Target, the bacterial Clp protease adapter protein ClpS: MSEWQQDPQHDFESHVEEDLQEPPMYKVLLHNDDYTTMDFVVEILQRVFNKSHSEAVRIMLNVHHNGIGVCGIYPAEVAETKVAMVHHLARQNGYPLRCSMEEA

Starting design, a 63-residue minibinder: NEFLRRQIRFSSRAIKKLEKVLKRLIERGAPEEEINDIRNLIVSLRIIRREYEERLEEEERNQ

In silico complex, binder last:
């Protein structure tokens, strides 16, 4: 039994390191629309994304001006949960607010 | 138009909250960058509020 087969990590270090990527992180994004109020967007950012009032206003203004705003960066499972929470709360309040996620 | 009125009311309330934050930052001698960041948010909200006010005036004139 060769020492090489019992410790293959050294031969695979470049390939394994290239194949063993860090877990992907996801941006969670809010999208602008003409029906969701600014106060609701700020409330979502404070409640779901734990932003201070000032940071929530900054992100809301990014959404308003650029059409899209980054709410935070999370592992996939957390990002999925936050997207679902936003949609649930928005629909409960009659808003079409759209939230999505994309790999950071 | 209740949507526009709500946007105007929120903008005014947000500006007042940020003015309090700004006052405290200045009193504490916070870095100029942090102070200017809050000033820029206030300016942006004032511009947006004016835009909504103009839309509301236009809609009321056209009724």
């Amino acid at each position: 039994m060769s020492e090489w087969q019992q410790d293959p990590q050294h031969d695979f270090e470049s390939h394994v390191e290239e194949d063993l990527q860090e877990p992907p992180m996801y941006k969670v994004l809010l999208h602008n629309d003409d029906y969701t109020t600014m106060d609701f967007v700020v409330e979502i950012l404070q409640r779901v994304f734990n932003k201070s009032h000032s940071e929530a206003v900054r992100i809301m203004l990014n959404v308003h001006h650029n059409g899209i705003g980054v709410c935070g960066i999370y592992p996939a499972e957390v990002a999925e949960t936050k997207v679902a929470m936003v949609h649930h709360l928005a629909r409960q309040n009659g808003y079409p607010l759209r939230c999505s996620m994309e790999e950071a | 138009n209740e949507f526009l009125r709500r946007q105007i009311r929120f903008s005014s309330r947000a500006i007042k909250k940020l003015e309090k934050v700004l006052k405290r930052l200045i009193e504490r001698g916070a870095p100029e960058e942090e102070i200017n960041d809050i000033r820029n948010l206030i300016v942006s909200l004032r511009i947006i509020r004016r835009e909504y006010e103009e839309r509301l005036e236009e809609e009321e004139r056209n009724q």

The site on ClpS combines a loop, D34 to T37, with helical surface running through M38, D39 and V42 and from H53 to H65. The binder lays two helices across it. Helix 1 reaches from the loop to the target's H53, while helix 2 follows the target's S54, V57, R58, L61, H64 and H65. Every structure and binding effect described here is computed, and none has been measured.

## K17->L

Problem: The binder's K17, on helix 1, rests against the target's H53. Is K17->L predicted to retain, exceed or fall short of the starting design's binding?

Solution: It falls far short, and no reliable pose emerges. Leucine is shorter and entirely nonpolar, which may suit this spot beside a histidine poorly.

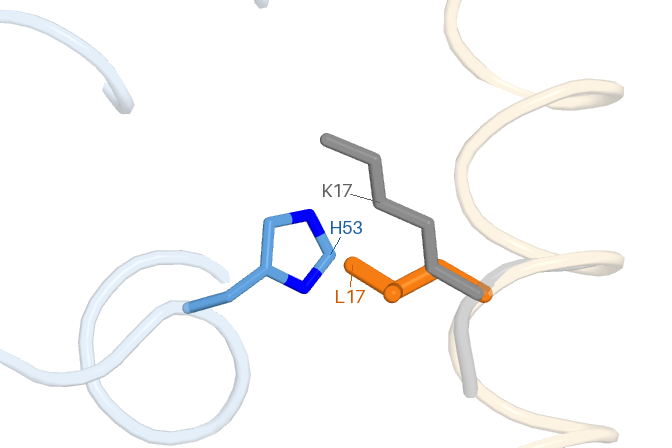
K17->L overlaid near the target's H53, with the old side chain gray, the new one orange and target residues blue. In every panel, a dashed line is a polar contact in that particular model; the text follows the consensus of the predictions, so the two can differ.

## E53->Q

Problem: The binder's E53, on helix 2, has no lasting contact with ClpS. How would you describe the predicted impact of E53->Q?

Solution: Positive, most likely, and this becomes the best design so far. Glutamine makes no lasting contact either, so the interface doesn't explain the gain. Removing a negative charge may help indirectly.

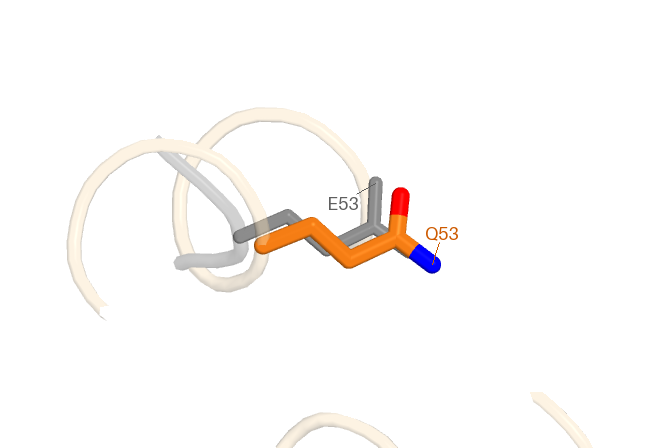
E53->Q, with no target residue near enough to draw.

## K17->R

Problem: Is K17->R, which keeps the positive charge beside the target's H53, a neutral change for predicted binding?

Solution: No, it's detrimental. Arginine still leans on H53, so the contacts offer little explanation. Charge alone seems insufficient, and the broad guanidinium tip may fit less comfortably.

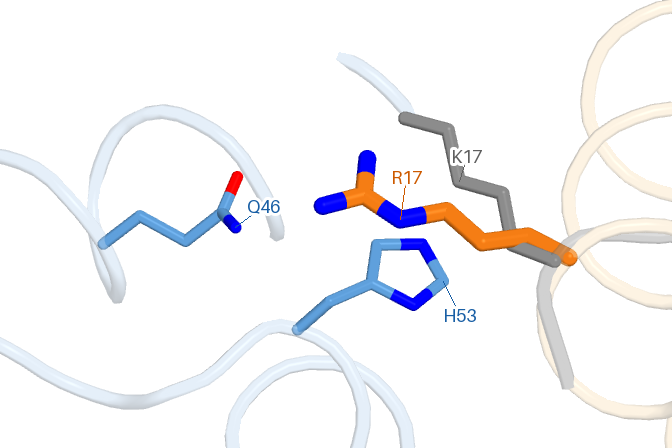
K17->R with the target's Q46 and H53.

## Q7->L

Problem: The binder's Q7, on helix 1, sits against the target's T37 and M38 and hydrogen-bonds to the M38 backbone. Does Q7->L match, beat or trail the best design so far in predicted binding?

Solution: It trails badly. The binder adopts another pose, with L7 against the target's H88. Leucine's side chain cannot hydrogen-bond, which suggests that the glutamine amide helps fix helix 1 in place.

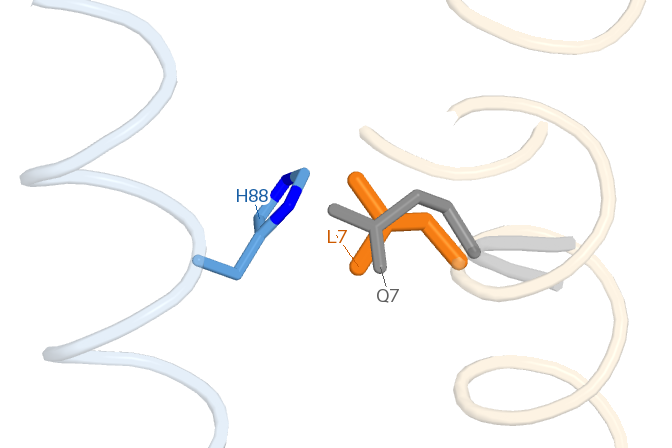
Q7->L in an overlay of both binders, with the target's H88.

## K17->Y and I48->E

Problem: The binder's K17 meets the target's H53, and its I48, on helix 2, meets M38, H64 and H65. What impact would you expect from K17->Y with I48->E?

Solution: Strongly negative, most likely. In a changed pose, Y17 lies on the target's D39, V42 and M60, while E48 only grazes H65. A charge beside methionine is plausibly costly, but either substitution could be responsible.

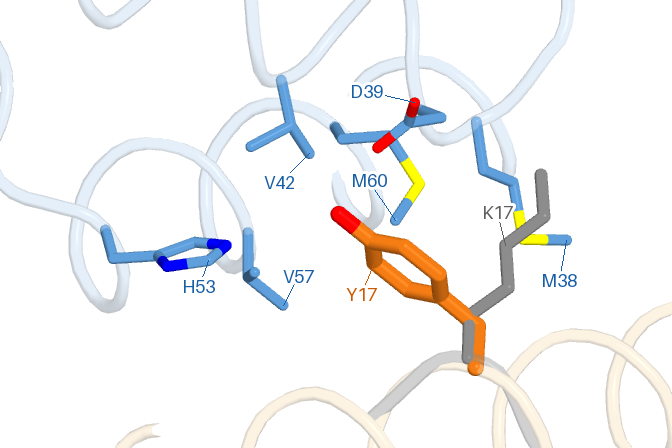
K17->Y in an overlay of both binders, with target residues including D39, V42, H53 and M60.

## R6->M and I48->V

Problem: On helix 1, the binder's R6 touches the target's T37, forms a salt bridge with D39 and hydrogen-bonds to Y95. Its I48 touches M38, H64 and H65. Is R6->M with I48->V neutral for predicted binding?

Solution: No, it's beneficial, and both substitutions carry forward. M6 just brushes T37, and V48 keeps only M38. The binder's R13 takes over the D39 salt bridge and its Y52 reaches H64, though its S44 leaves L61. A smaller residue at 48 may let the helices settle differently, but the credit belongs to the pair.

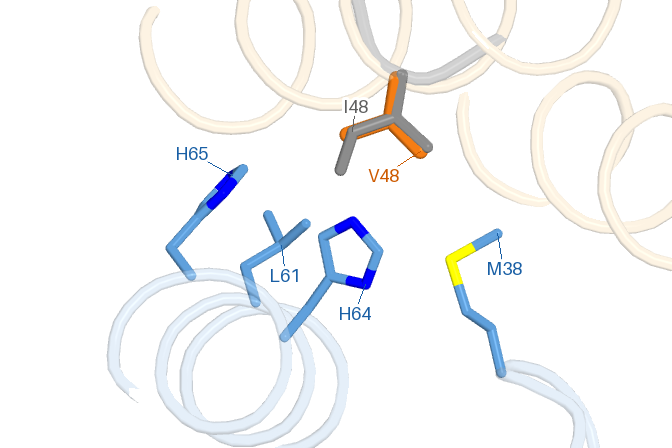
I48->V with the target's M38, L61, H64 and H65.

## I42->L and V48->I

Problem: On helix 2, the binder's I42 has no regular target partner, and V48 touches the target's M38. With I42->L and V48->I, does predicted binding hold, rise or fall?

Solution: It falls sharply. L42 stays out of the interface, and I48 regains the target's H64 and H65. The binder's S44 returns to L61, while its Y52 loses H64. Isoleucine may crowd out the tyrosine, or L42 may disturb the binder's own packing; this candidate cannot separate the two.

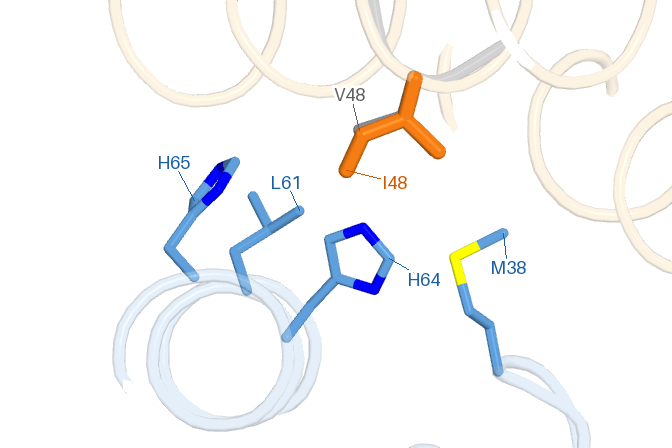
V48->I with the target's M38, L61, H64 and H65.

## Q7->E and V43->I

Problem: The binder's Q7 bonds to the target's M38 backbone, while V43, on helix 2, makes no consistent contact. How would you rate the predicted impact of Q7->E with V43->I?

Solution: Very negative, most likely. The pose changes, and neither new residue holds on to the target. Glutamate has glutamine's shape but cannot donate a hydrogen bond, and would bring negative charge near the target's D39. That is a plausible cause, though V43->I may contribute.

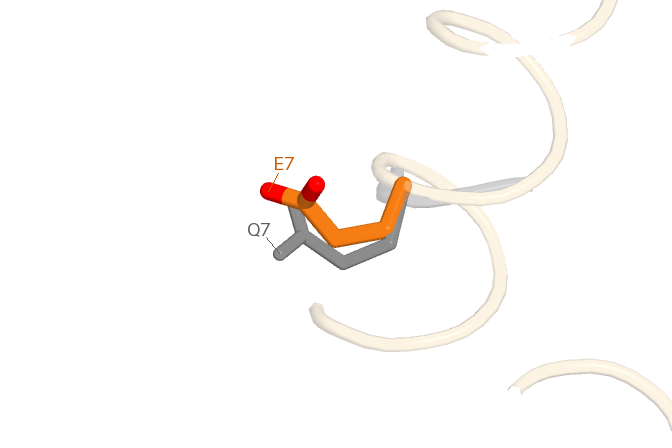
Q7->E in an overlay of both binders, with no target residue near enough to draw.

## R13->H and I38->L

Problem: The binder's R13, on helix 1, pairs with the target's D39, and its I38, on helix 2, skims S54. Is R13->H with I38->L expected to leave binding unchanged?

Solution: No, it's highly detrimental, leaving no trustworthy pose. Short, mostly uncharged histidine is probably a poor salt-bridge partner, but leucine's different branching could also unsettle the binder.

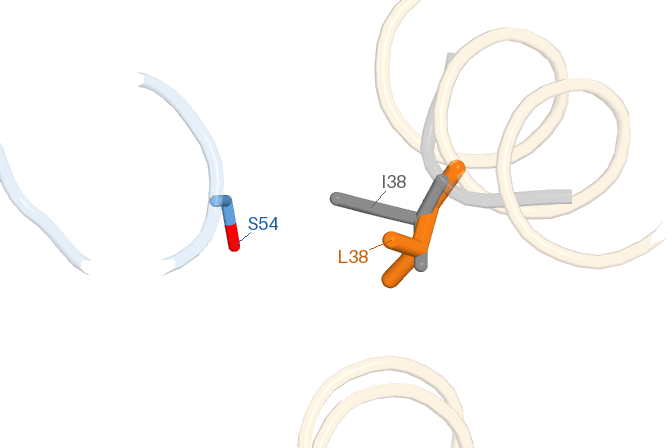
I38->L overlaid near the target's S54.

## D37->F

Problem: The binder's D37, on helix 2, only grazes the target's R58. Is D37->F predicted to retain, exceed or fall short of the binding of the best design so far?

Solution: It exceeds it and carries forward. F37 lies against the target's S54 and R58, while the binder's L18 picks up H53 and its S44 regains L61. An aromatic ring can cover arginine's long side chain, which appears to be worth more here than a loosely placed opposite charge.

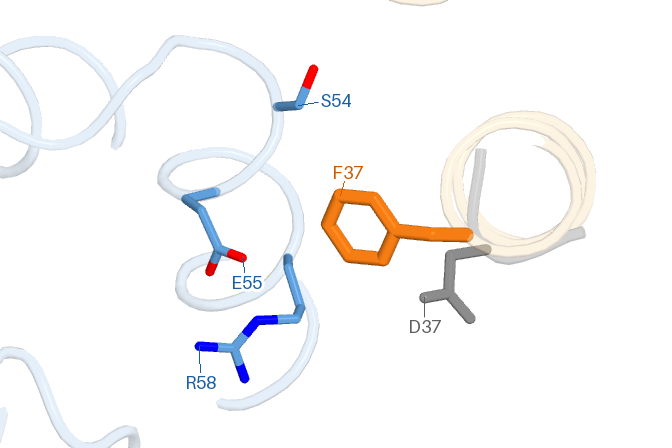
D37->F with the target's S54, E55 and R58.

## F10->E

Problem: The binder's F10, on helix 1, covers the target's M38, D39 and V42. What is the predicted impact of F10->E?

Solution: Negative, most likely. E10 touches the target's T37, M38 and D39, hydrogen-bonding to T37 and to the backbone of the other two. However, it gives up V42 and sits near D39's like charge. The binder's F3 gains D34 and its S11 gains M38, but Q7, V48 and Y52 stop packing against M38. The new bonds apparently cannot repay the repulsion and lost nonpolar cover.

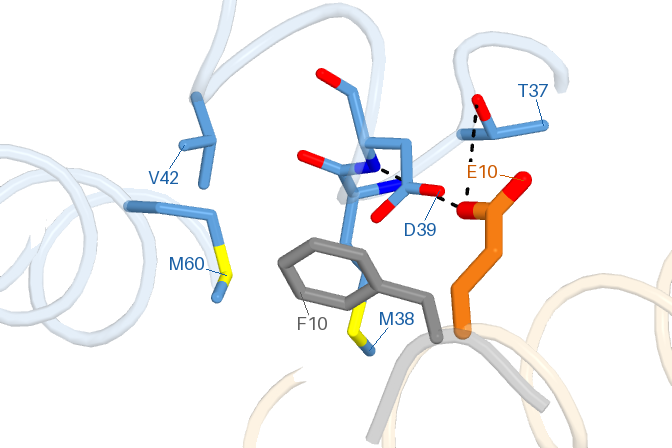
F10->E with the target's T37, M38, D39, V42 and M60.

## V48->Y

Problem: The binder's V48 now nestles against the target's M38 and H64. Is V48->Y neutral as far as predicted binding goes?

Solution: No, it's detrimental. Y48 adds the target's L61 and H65, with a hydrogen bond to the latter. The binder's Y52 bonds to H64 and its F3 reaches D34, but L18 loses H53. The richer contacts don't explain the decline; perhaps the large ring shifts how the helices sit.

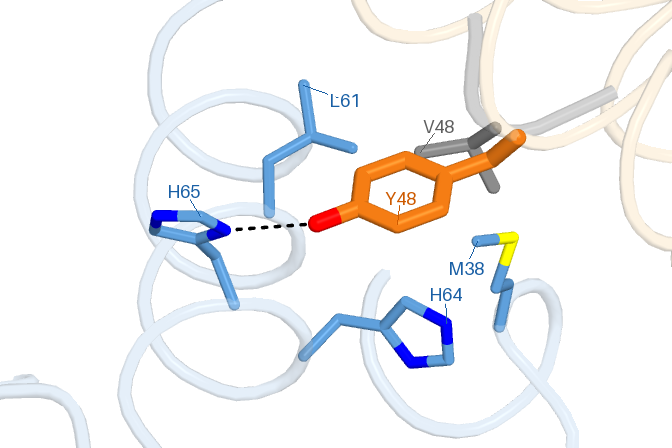
V48->Y with the target's M38, L61, H64 and H65.

## A14->S

Problem: The binder's A14, on helix 1, lightly touches the target's H53. Does A14->S match, beat or trail the best design so far in predicted binding?

Solution: It roughly matches it, so alanine stays. S14 hydrogen-bonds to H53, while the binder's L45 loses the target's L61. The two effects may cancel, or the bond may merely replace one with water.

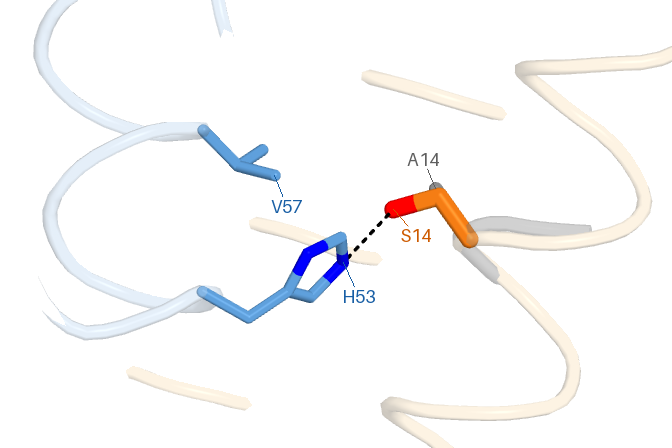
A14->S with the target's H53 and V57.

## L41->F

Problem: The binder's L41, on helix 2, fits against the target's S54 and R58. How would you describe the predicted impact of L41->F?

Solution: Strongly negative, most likely, with no dependable pose. The neighboring F37 already covers the same target residues, so there may be no room for a second rigid ring.

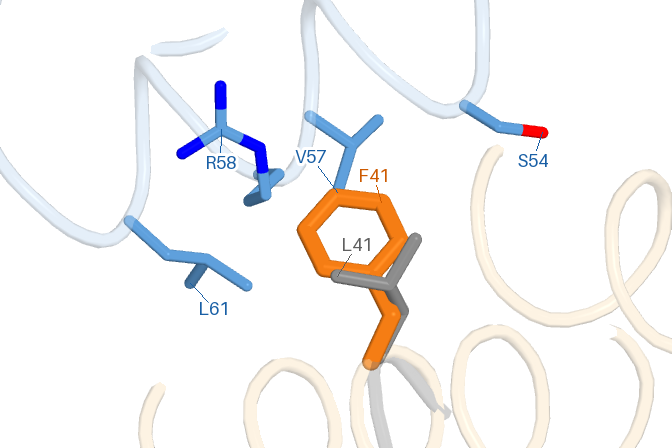
L41->F overlaid near the target's S54, V57, R58 and L61.

## F3->H and K17->T

Problem: On helix 1, the binder's F3 rests on the target's Y35 and T37, and K17 on H53. Is F3->H with K17->T a neutral change for predicted binding?

Solution: Yes, about neutral, and neither is kept. Both new residues retain their predecessors' partners. Histidine still offers the loop a flat ring, and threonine suggests that position 17 can do without a charge, although opposing effects could be hidden in the pair.

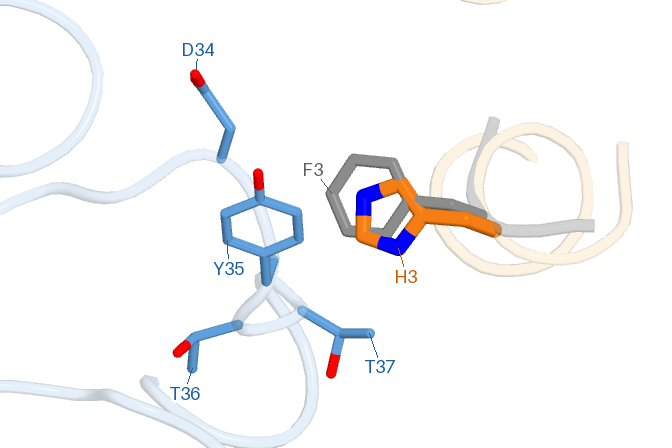
F3->H with the target's D34, Y35, T36 and T37.

## Q7->V and K17->L

Problem: The binder's Q7 engages the target's T37 and M38, and K17 engages H53. With Q7->V and K17->L, does predicted binding hold, rise or fall?

Solution: It falls steeply. The binder relocates, putting V7 on the target's A84 and M85, and L17 on E77. K17->L was already damaging alone, and valine cannot make Q7's hydrogen bond, so both probably contribute.

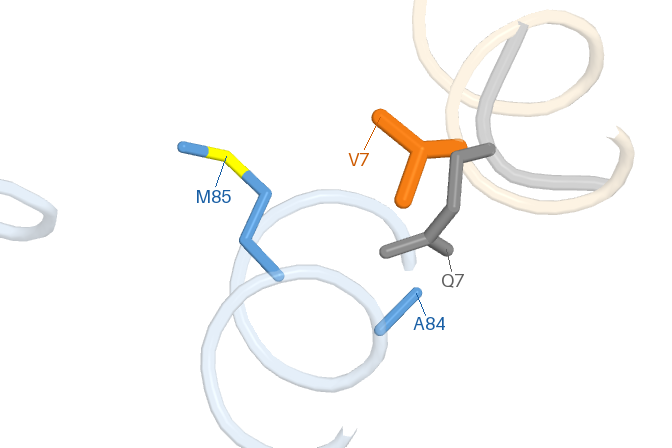
Q7->V in an overlay of both binders, with the target's A84 and M85.

## Q7->S and S11->R

Problem: The binder's Q7 bonds to the target's M38 backbone, and S11, one turn along, brushes M38. What impact would you expect from Q7->S with S11->R?

Solution: Very negative, most likely, and no convincing pose appears. Serine is polar but probably too short to stand in for glutamine, and arginine may crowd M38. Their separate effects are unknown.

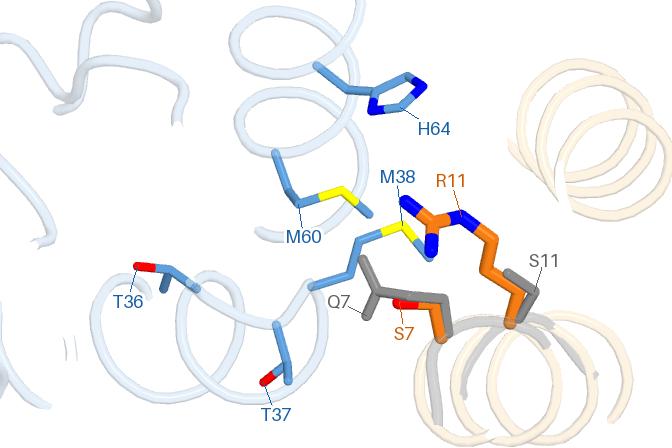
Q7->S and S11->R overlaid near the target's T36, T37, M38, M60 and H64.

## What ClpS wants from a binder

The best design overall carries R6->M, D37->F, I48->V and E53->Q. It has a confidently modelled interface and is predicted to bind far better than the start.

Final design: NEFLRMQIRFSSRAIKKLEKVLKRLIERGAPEEEINFIRNLIVSLRIVRREYQERLEEEERNQ

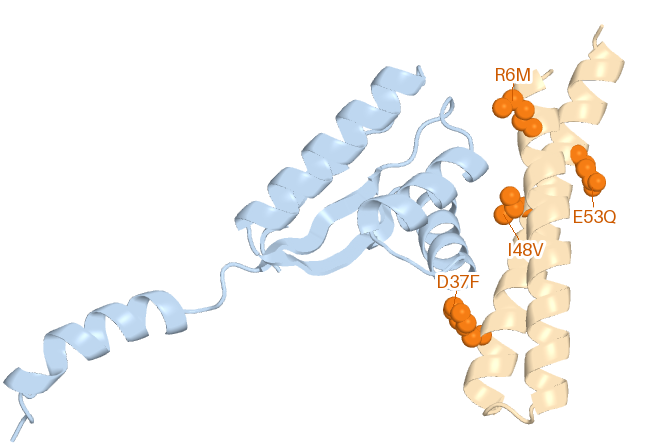
The final complex, with the target pale blue, the binder pale orange and the side chains that differ from the start as orange spheres.

The predictions favor an interface built around the target's M38. The binder's Q7 hydrogen-bonds to its backbone, while F10, V48 and Y52 enclose its side chain. Keep glutamine at 7, since every candidate replacing it loses the pose. Position 10 favors a nonpolar ring over an acid, and 48 appears to favor compact valine, though that advantage is never isolated.

Along the target's S54 to L61, the predictions favor an aromatic ring at binder position 37 and leucine at 41, with L18, S44 and L45 completing the packing. At the target's Y35 and T37, either phenylalanine or histidine seems workable at binder position 3. Beside the target's H53, binder position 17 favors lysine, or possibly threonine, over leucine and arginine. Away from the interface, glutamine beats glutamate at binder position 53.

The predictions argue against negative charge near the target's D39, large rings at binder positions 41 and 48, and trading nonpolar packing for extra hydrogen bonds.